# Tuning an antibody Fv against a WYL domain-containing protein

Our target is a WYL domain-containing protein from Bacteroidota, or possibly just one domain of it.

Target sequence: MAAVTPNIQFTLLVKIEGRLREFNFRKRSAQLYDVDTADEKGARFQFNWKEVDGAWEITSLANLPDWIRRNTSSLREKFHEHLL

The binder is an antibody Fv, numbered sequentially along each of its two chains.

Starting design: VH: QVQLQQSDAELVKPGASVKISCKASGYTFKYAFIHWVKQKPEQGLEWIGYIYVGSGKAKYNEKFKGKATLTADKSSSTAYMQLNSLTSEDSAVYFCKMGLIAYWGQGTTLTVSS VL: DIVMTQSQKFMSTSLGNRVSVTCKASQNVGNDVAWFQQKPGQSPKTLIYSATERASGVPDRFTGSGSGTDFTLTINNVQSEDLAEYFCQQISSGTFTFGGGTKLEIK

Backbone model:
């Protein structure tokens, strides 16, 4: 019988440009997460968060707002704190 | 392209300490997890721990807590593993590696001999 | 700790044959298994991650399969350069543990 991959999900609160933002992570593997977030108007944004060459990066930047694209370092720090 | 260059082989006496270095040539070092692995010829591979370079925080295999101390220097792109209170059981090849699946250093041979 | 067991320590085969290296986890690790190749005198090299995904530059004759507790690395059309030791590793949780290794000999 095929084993079921554990469903691992969590939310990180990241301070970005003076505002706490919720980022919802769903584990796809040890090297890949699906991430979902929303702005203050309720628009939702999704992206893949992948370990590339030893560091975690957003792998698709299409249609992501600047407040996400410019603040990957803050997201990375909170994500890494969670892994520890 | 990332390359990891480890320090040269060490021959040390029991009870001493040693600090093995792992220098990265790569843009992403400050965001990296650097893992350390021990290999003895007949005993296989053991994961020692990792350090997140950005914060300097480390996680250890319980077996190596107190034996190994992991640090990193962002300015020189170098991670370090210090091994304390050395015994013959610490004689091994030690690898650093960047990330979960990424690049391995060439290994550093440690020989603890009286 | 999660124990990773490679039940065969040595395997022998001929060029062109198909071999399978097995690895069993003591508890469910999902798909969080990697396979490494270590040639004599060299550092390990990643072959497979996430149980089934080939790392960049790895020939497609190397395939990974399995999930949960039972994992297999299959080498099709074995070549002389495949002389190596093969290790599995779980990276799911806790201490990231390795299998004991399987040495492949080519006759």
């Amino acid at each position: 019988m095929a084993a079921v991959t554990p469903n691992i999900q969590f939310t990180l609160l990241v301070k970005i440009e003076g505002r706490l933002r919720e980022f919802n992570f769903r584990k796809r593997s040890a090297q890949l997460y699906d991430v979902d977030t929303a702005d203050e108007k309720g628009a939702r944004f999704q992206f893949n968060w992948k370990e590339v060459d030893g560091a975690w990066e957003i792998t698709s930047l299409a249609n992501l707002p600047d407040w996400i694209r410019r603040n990957t370092s803050s997201l990375r720090e909170k994500f890494h704190e969670h892994l520890l | 392209q990332v390359q990891l260059q480890q320090s040269d082989a060490e021959l040390v006496k029991p009870g001493a300490s040693v600090k093995i270095s792992c220098k990265a040539s790569g843009y992403t070092f400050k965001y990296a997890f650097i893992h350390w692995v021990k290999q003895k010829p007949e005993q296989g591979l053991e994961w020692i721990g990792y350090i997140y370079v950005g914060s300097g925080k480390a996680k250890y295999n319980e077996k190596f807590k107190g034996k190994a101390t992991l640090t990193a220097d962002k300015s020189s792109s170098t991670a370090y593993m210090q091994l304390n209170s050395l015994t013959s059981e610490d004689s091994a090849v030690y690898f650093c590696k960047m990330g979960l699946i990424a690049y391995w250093g060439q290994g550093t041979t440690l020989t603890v001999s009286s | 700790d999660i124990v990773m067991t490679q039940s065969q320590k040595f395997m022998s085969t001929s060029l062109g044959n198909r071999v399978s290296v097995t690895c069993k986890a003591s508890q469910n690790v999902g798909n969080d298994v990697a396979w490494f190749q270590q040639k004599p005198g060299q550092s390990p090299k990643t072959l497979i991650y996430s149980a089934t995904e080939r790392a960049s530059g790895v020939p497609d004759r190397f395939t990974g399969s399995g999930s949960g507790t039972d994992f297999t690395l299959t080498i099709n059309n074995v070549q002389s350069e495949d002389l190596a030791e093969y290790f599995c590793q779980q990276i799911s949780s806790g201490t990231f543990t390795f299998g004991g290794g399987t040495k492949l000999e080519i006759k």

I call binder residues heavy or light; residues with neither label belong to the target. The site has three main parts. A helix and its tail, from R76 to L84, face the first two heavy CDR loops. A turn between E51 and A55 meets CDR-H1 and CDR-H3. The stretch from K27 to Q31 meets CDR-H3 and the light chain, which also reaches V4 near the target's N terminus.

Every structure and outcome here comes from computation, with nothing measured at the bench. Each step modifies the running best, which at first is the starting design.

## Step 1: heavy T28->G and light I91->P

Heavy T28 only grazes D53, A55 and E57, while light I91 rests against A30. In this model, the pair appears to leave the binder worse at binding the target, so we drop it. No reliable pose emerges, so there are no new contacts to inspect. Glycine could loosen CDR-H1, or proline could distort CDR-L3.

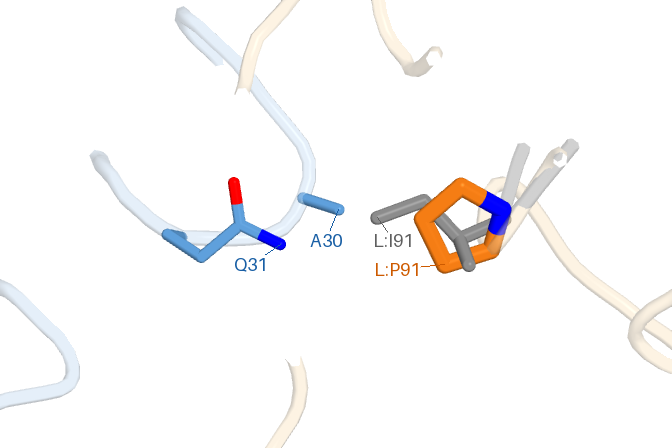
Light I91->P beside A30 and Q31, with the old side chain gray, the new one orange and target residues blue. These views use one predicted model apiece and draw its polar contacts as dashes; the text follows the consensus of the predictions, so the two can differ.

## Step 2: heavy L100->Y

Heavy L100, in CDR-H3, touches A30 and hydrogen-bonds to E51 through its backbone. With tyrosine, the binder is predicted to bind less tightly, and leucine stays. The variant cannot be placed with confidence, but a large ring may not fit where this loop bridges two parts of the site.

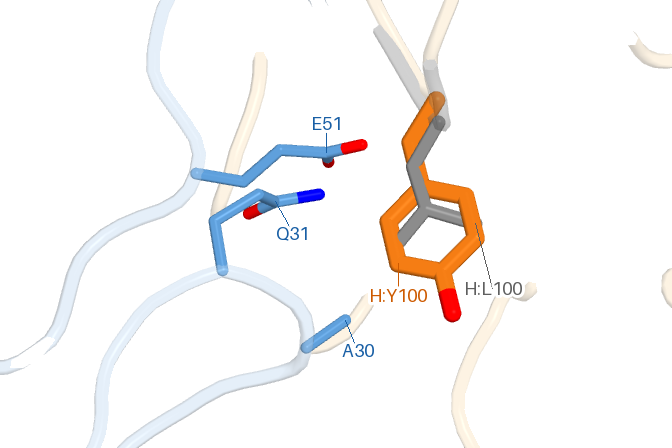
Heavy L100->Y with A30, Q31 and E51.

## Step 3: light N28->F

Light N28, in CDR-L1, hydrogen-bonds to the backbone of V4. Introducing phenylalanine leaves predicted affinity about unchanged, and the running best stands. The ring lies against P6, and light N31 gains a hydrogen bond to T5, which may offset the lost bond.

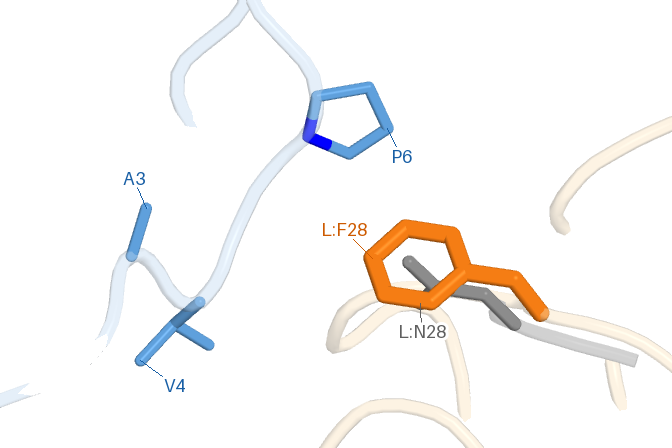
Light N28->F with A3, V4 and P6.

## Step 4: heavy Y52->L and light N31->T

Heavy Y52, in CDR-H2, lies against E77 and H80 and hydrogen-bonds to both. Light N31 just brushes T5, R28 and S29. This variant loses modelled affinity and is set aside, its pose unresolved. I suspect the loss of tyrosine's ring and hydroxyl at the helix, although the light substitution could contribute.

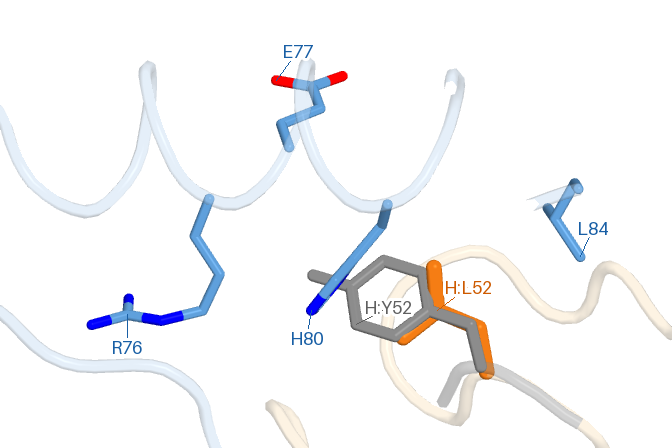
Heavy Y52->L with R76, E77, H80 and L84.

## Step 5: heavy L100->I and heavy Y103->R

Both sit in CDR-H3: heavy L100 links A30 and E51, and heavy Y103 leans on D53 and hydrogen-bonds to it. In this model, the substitutions appear to make a poorer binder, and neither is kept. Arginine looks like a natural partner for aspartate, but no dependable pose shows them pairing. Either the lost ring or isoleucine's branching near the backbone might unsettle the loop.

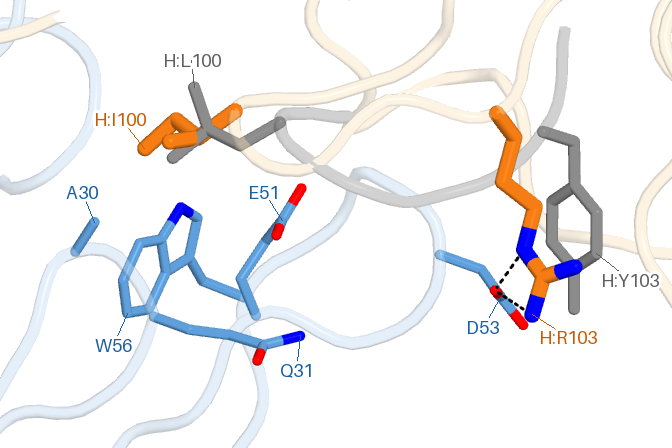
Heavy L100->I and heavy Y103->R with A30, Q31, E51, D53 and W56.

## Step 6: light D32->E

Light D32, in CDR-L1, forms a salt bridge with K27 and sits against A30, hydrogen-bonding to its backbone. With glutamate, the binder is expected to bind less tightly, so aspartate remains. The new geometry is uncertain. Since the charge is the same, the likely problem is reach: an extra methylene may carry the carboxylate past its partners.

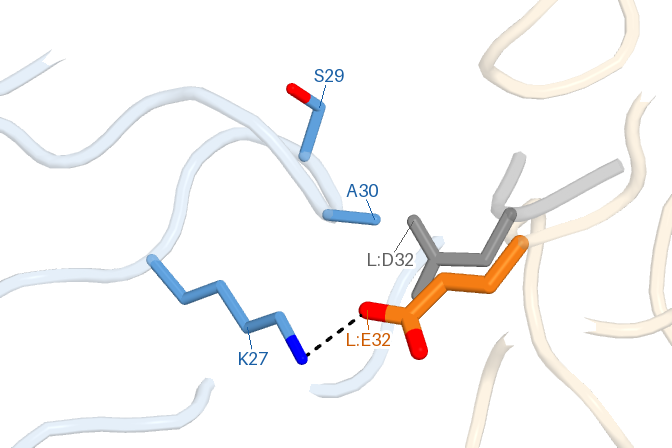
Light D32->E with K27, S29 and A30.

## Step 7: heavy Y31->A

Heavy Y31, in CDR-H1, lies against R76 on the helix. Introducing alanine leaves computed affinity essentially where it is, and we continue with tyrosine. Alanine still touches R76, suggesting that the ring adds little.

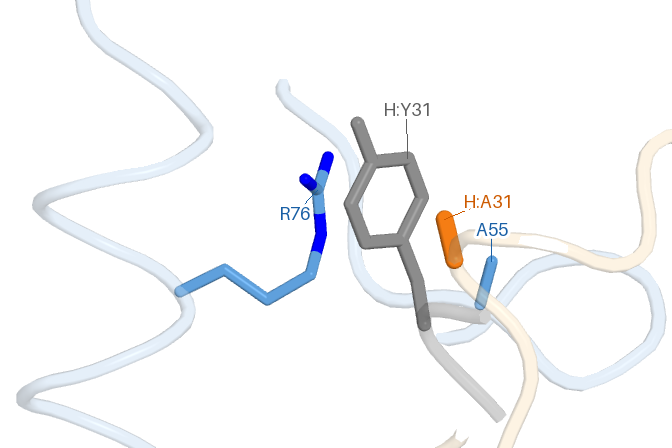
Heavy Y31->A with A55 and R76.

## Step 8: heavy Y103->R and light G30->V

Heavy Y103 contacts and hydrogen-bonds to D53, while light G30, in CDR-L1, skims T5 and P6. The variant loses predicted affinity and is discarded, with no trustworthy pose. Arginine at heavy 103 is common to this step and step 5, but it never appears alone. Valine could equally strain a loop shaped around glycine.

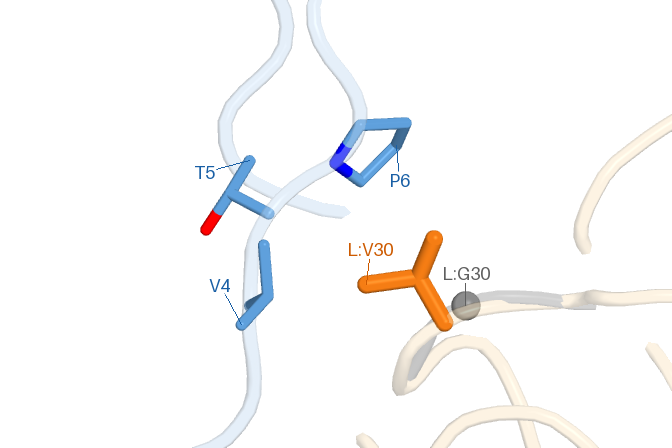
Light G30->V with V4, T5 and P6.

## Step 9: heavy F33->V

Heavy F33, in CDR-H1, makes a backbone-to-backbone hydrogen bond with G54 and presses against H80 and L83. In this model, valine appears to leave the binder far better at binding the target, and this becomes the running best.

The backbone bond survives, while the contacts with H80 and L83 go. Elsewhere, heavy Y52 now reaches R76 and heavy A102 meets D53. My inference is that the ring acts as a wedge, and a smaller side chain lets the neighbouring loops settle closer.

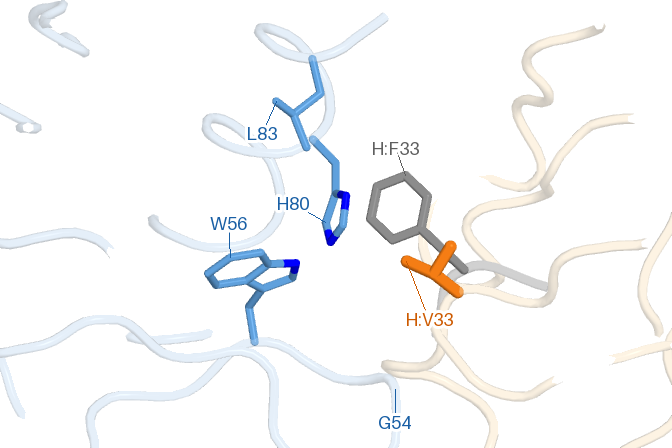
Heavy F33->V with G54, W56, H80 and L83.

## Step 10: heavy Y31->D and light I91->T

Heavy Y31 touches R76, and light I91 touches A30. With both substitutions, the binder is predicted to bind about as tightly, so neither carries forward. Aspartate keeps the R76 contact and adds a salt bridge, while threonine only grazes A30 and Q31. A gain and a loss may cancel, or both may matter little.

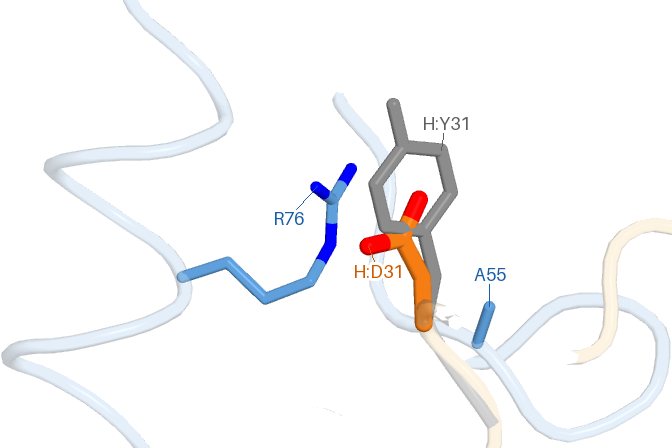
Heavy Y31->D with A55 and R76.

## Step 11: heavy Y27->E and heavy A102->G

Heavy Y27, in CDR-H1, has no persistent target contact, and heavy A102, in CDR-H3, rests on D53. Introducing the pair leaves modelled affinity about the same, and the running best holds.

Neither new residue steadily touches the target, and heavy Y103 lets go of D53, hydrogen bond included. Meanwhile heavy V2 meets D53 and heavy A32 meets G54. The turn seems to accept alternative partners, which cautions us against calling the heavy Y103 bond essential.

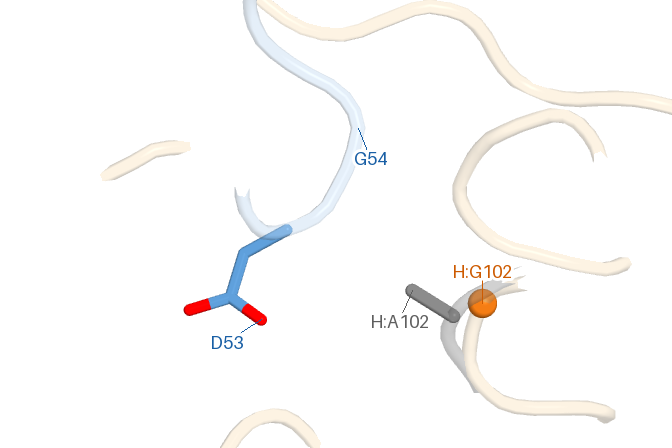
Heavy A102->G with D53 and G54.

## Step 12: heavy Y27->F and light Y49->S

Heavy Y27 has no stable hold on the target, and light Y49, in the framework, only brushes Q31. This variant roughly keeps its predicted affinity and is not adopted. Phenylalanine and serine are as peripheral as the residues they replace, which may explain the indifference, even though heavy A102 slips off D53.

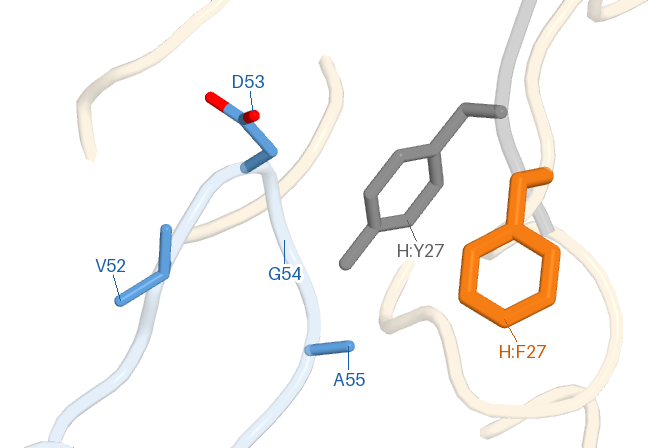
Heavy Y27->F with V52, D53, G54 and A55.

## Step 13: heavy Y27->T

Now heavy Y27, still without a steady partner, changes alone. In this model, threonine appears to leave the binder no better or worse, so tyrosine stays. Threonine skims D53, and heavy V2 replaces heavy A102 against that residue. With acidic, aromatic and small polar replacements all tolerated, this position seems to demand little.

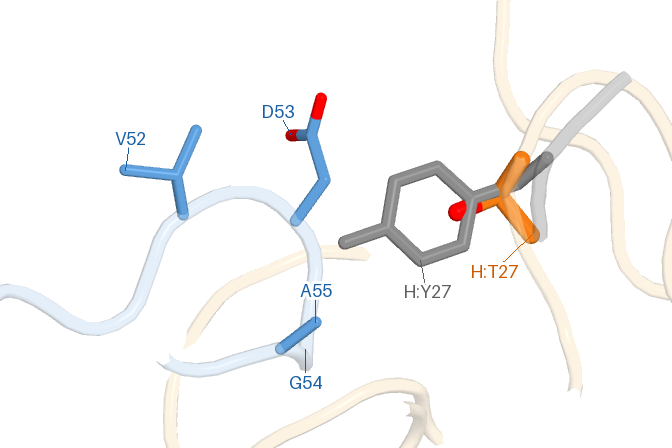
Heavy Y27->T with V52, D53, G54 and A55.

## Step 14: heavy G99->Y and heavy Y103->F

In CDR-H3, heavy G99 lightly touches E51 and G54, and heavy Y103 lies on D53 with a hydrogen bond. With these substitutions, the binder is predicted to bind far less tightly, and we discard both.

No convincing pose is found. Phenylalanine cannot make the side-chain bond to D53, but step 11 loses that bond harmlessly. I therefore suspect crowding where tyrosine replaces glycine, though the pair cannot prove it.

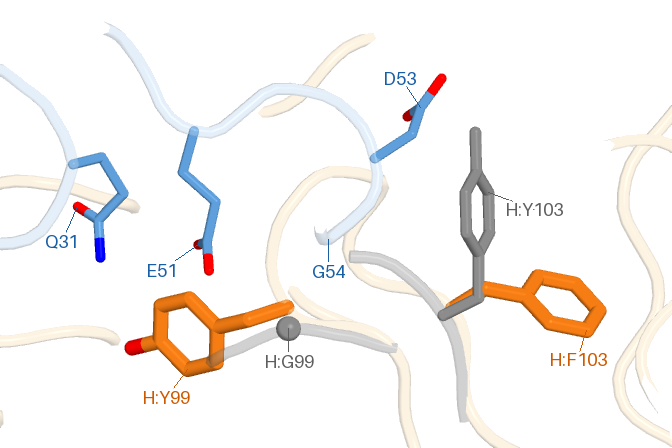
Heavy G99->Y and heavy Y103->F laid onto the earlier design's pose, with Q31, E51, D53 and G54.

## Step 15: light S50->A and light I91->Q

Light S50, in CDR-L2, hydrogen-bonds to Q31, and light I91 sits against A30. Introducing the pair increases predicted affinity, and both join heavy V33 in the running best.

Alanine only grazes S29 and Q31, while light Q91 takes over hydrogen bonding to Q31. Light Y49 also closes in on Q31, and heavy V2 on D53. Glutamine's long, polar side chain may reach a partner that threonine hardly touches in step 10, but the credit belongs to the pair.

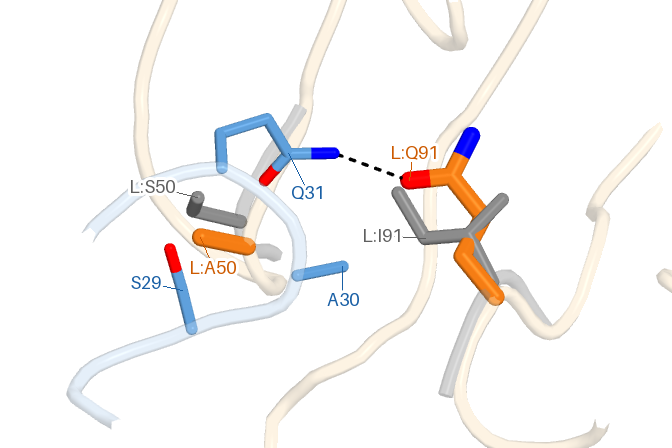
Light I91->Q and light S50->A with S29, A30 and Q31.

## Step 16: heavy A32->L and light Y49->A

Heavy A32, in CDR-H1, is in faint contact with G54 and A55, and light Y49 now rests against Q31. The variant gains computed affinity and becomes the running best.

Leucine settles against G54, light A49 merely brushes Q31, and heavy V2 leaves D53. Glycine leaves its backbone exposed, so leucine may usefully cover the turn. Removing the light-chain ring may also help, and we cannot separate the effects.

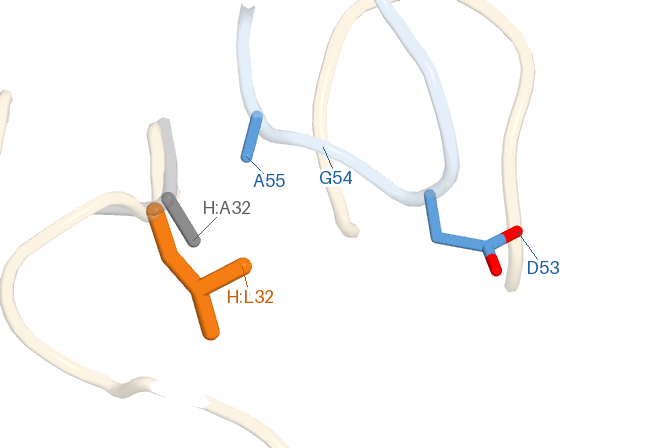
Heavy A32->L with D53, G54 and A55.

## The resulting design

The overall best carries heavy A32->L, heavy F33->V, light Y49->A, light S50->A and light I91->Q. It is predicted to bind far better than the start, and its interface is modelled with confidence.

Final design: VH: QVQLQQSDAELVKPGASVKISCKASGYTFKYLVIHWVKQKPEQGLEWIGYIYVGSGKAKYNEKFKGKATLTADKSSSTAYMQLNSLTSEDSAVYFCKMGLIAYWGQGTTLTVSS VL: DIVMTQSQKFMSTSLGNRVSVTCKASQNVGNDVAWFQQKPGQSPKTLIAAATERASGVPDRFTGSGSGTDFTLTINNVQSEDLAEYFCQQQSSGTFTFGGGTKLEIK

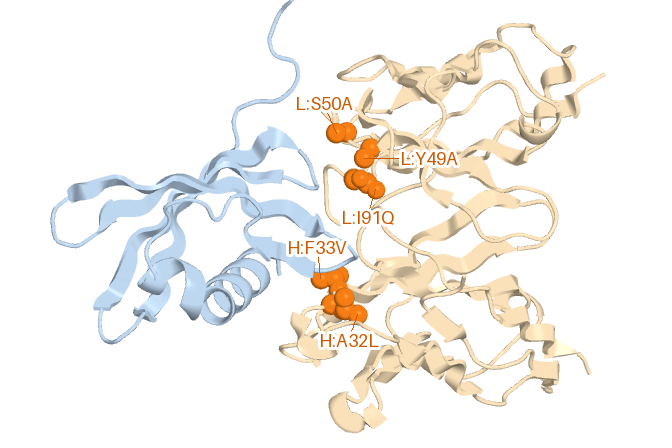
The whole final complex, with the target pale blue, the binder pale orange and side chains that differ from the start as orange spheres.

## What this target wants

At the turn, the predictions favor a compact valine at heavy 33 that preserves the backbone bond to G54, the only gain traced to a single substitution. Heavy L32 lies alongside it, and D53 accepts varied neighbours. At the helix, they favor keeping tyrosine at heavy 52, against R76, E77 and H80, with heavy Y50 and heavy K57 covering L84.

Along K27 to Q31, they favor a short acid at light 32 for K27 and the A30 backbone. Glutamine at light 91 suits Q31, in company with small residues at light 49 and 50, though that evidence comes from pairs. Heavy 27, heavy 31 and light 28 look permissive.

The predictions argue against large rings at heavy 33 and 100, probably also at heavy 99, and against lengthening light D32. Arginine at heavy 103 and proline at light 91 remain suspect. Overall, they favor side chains sized to let the loops sit close, with the backbone hydrogen bonds intact.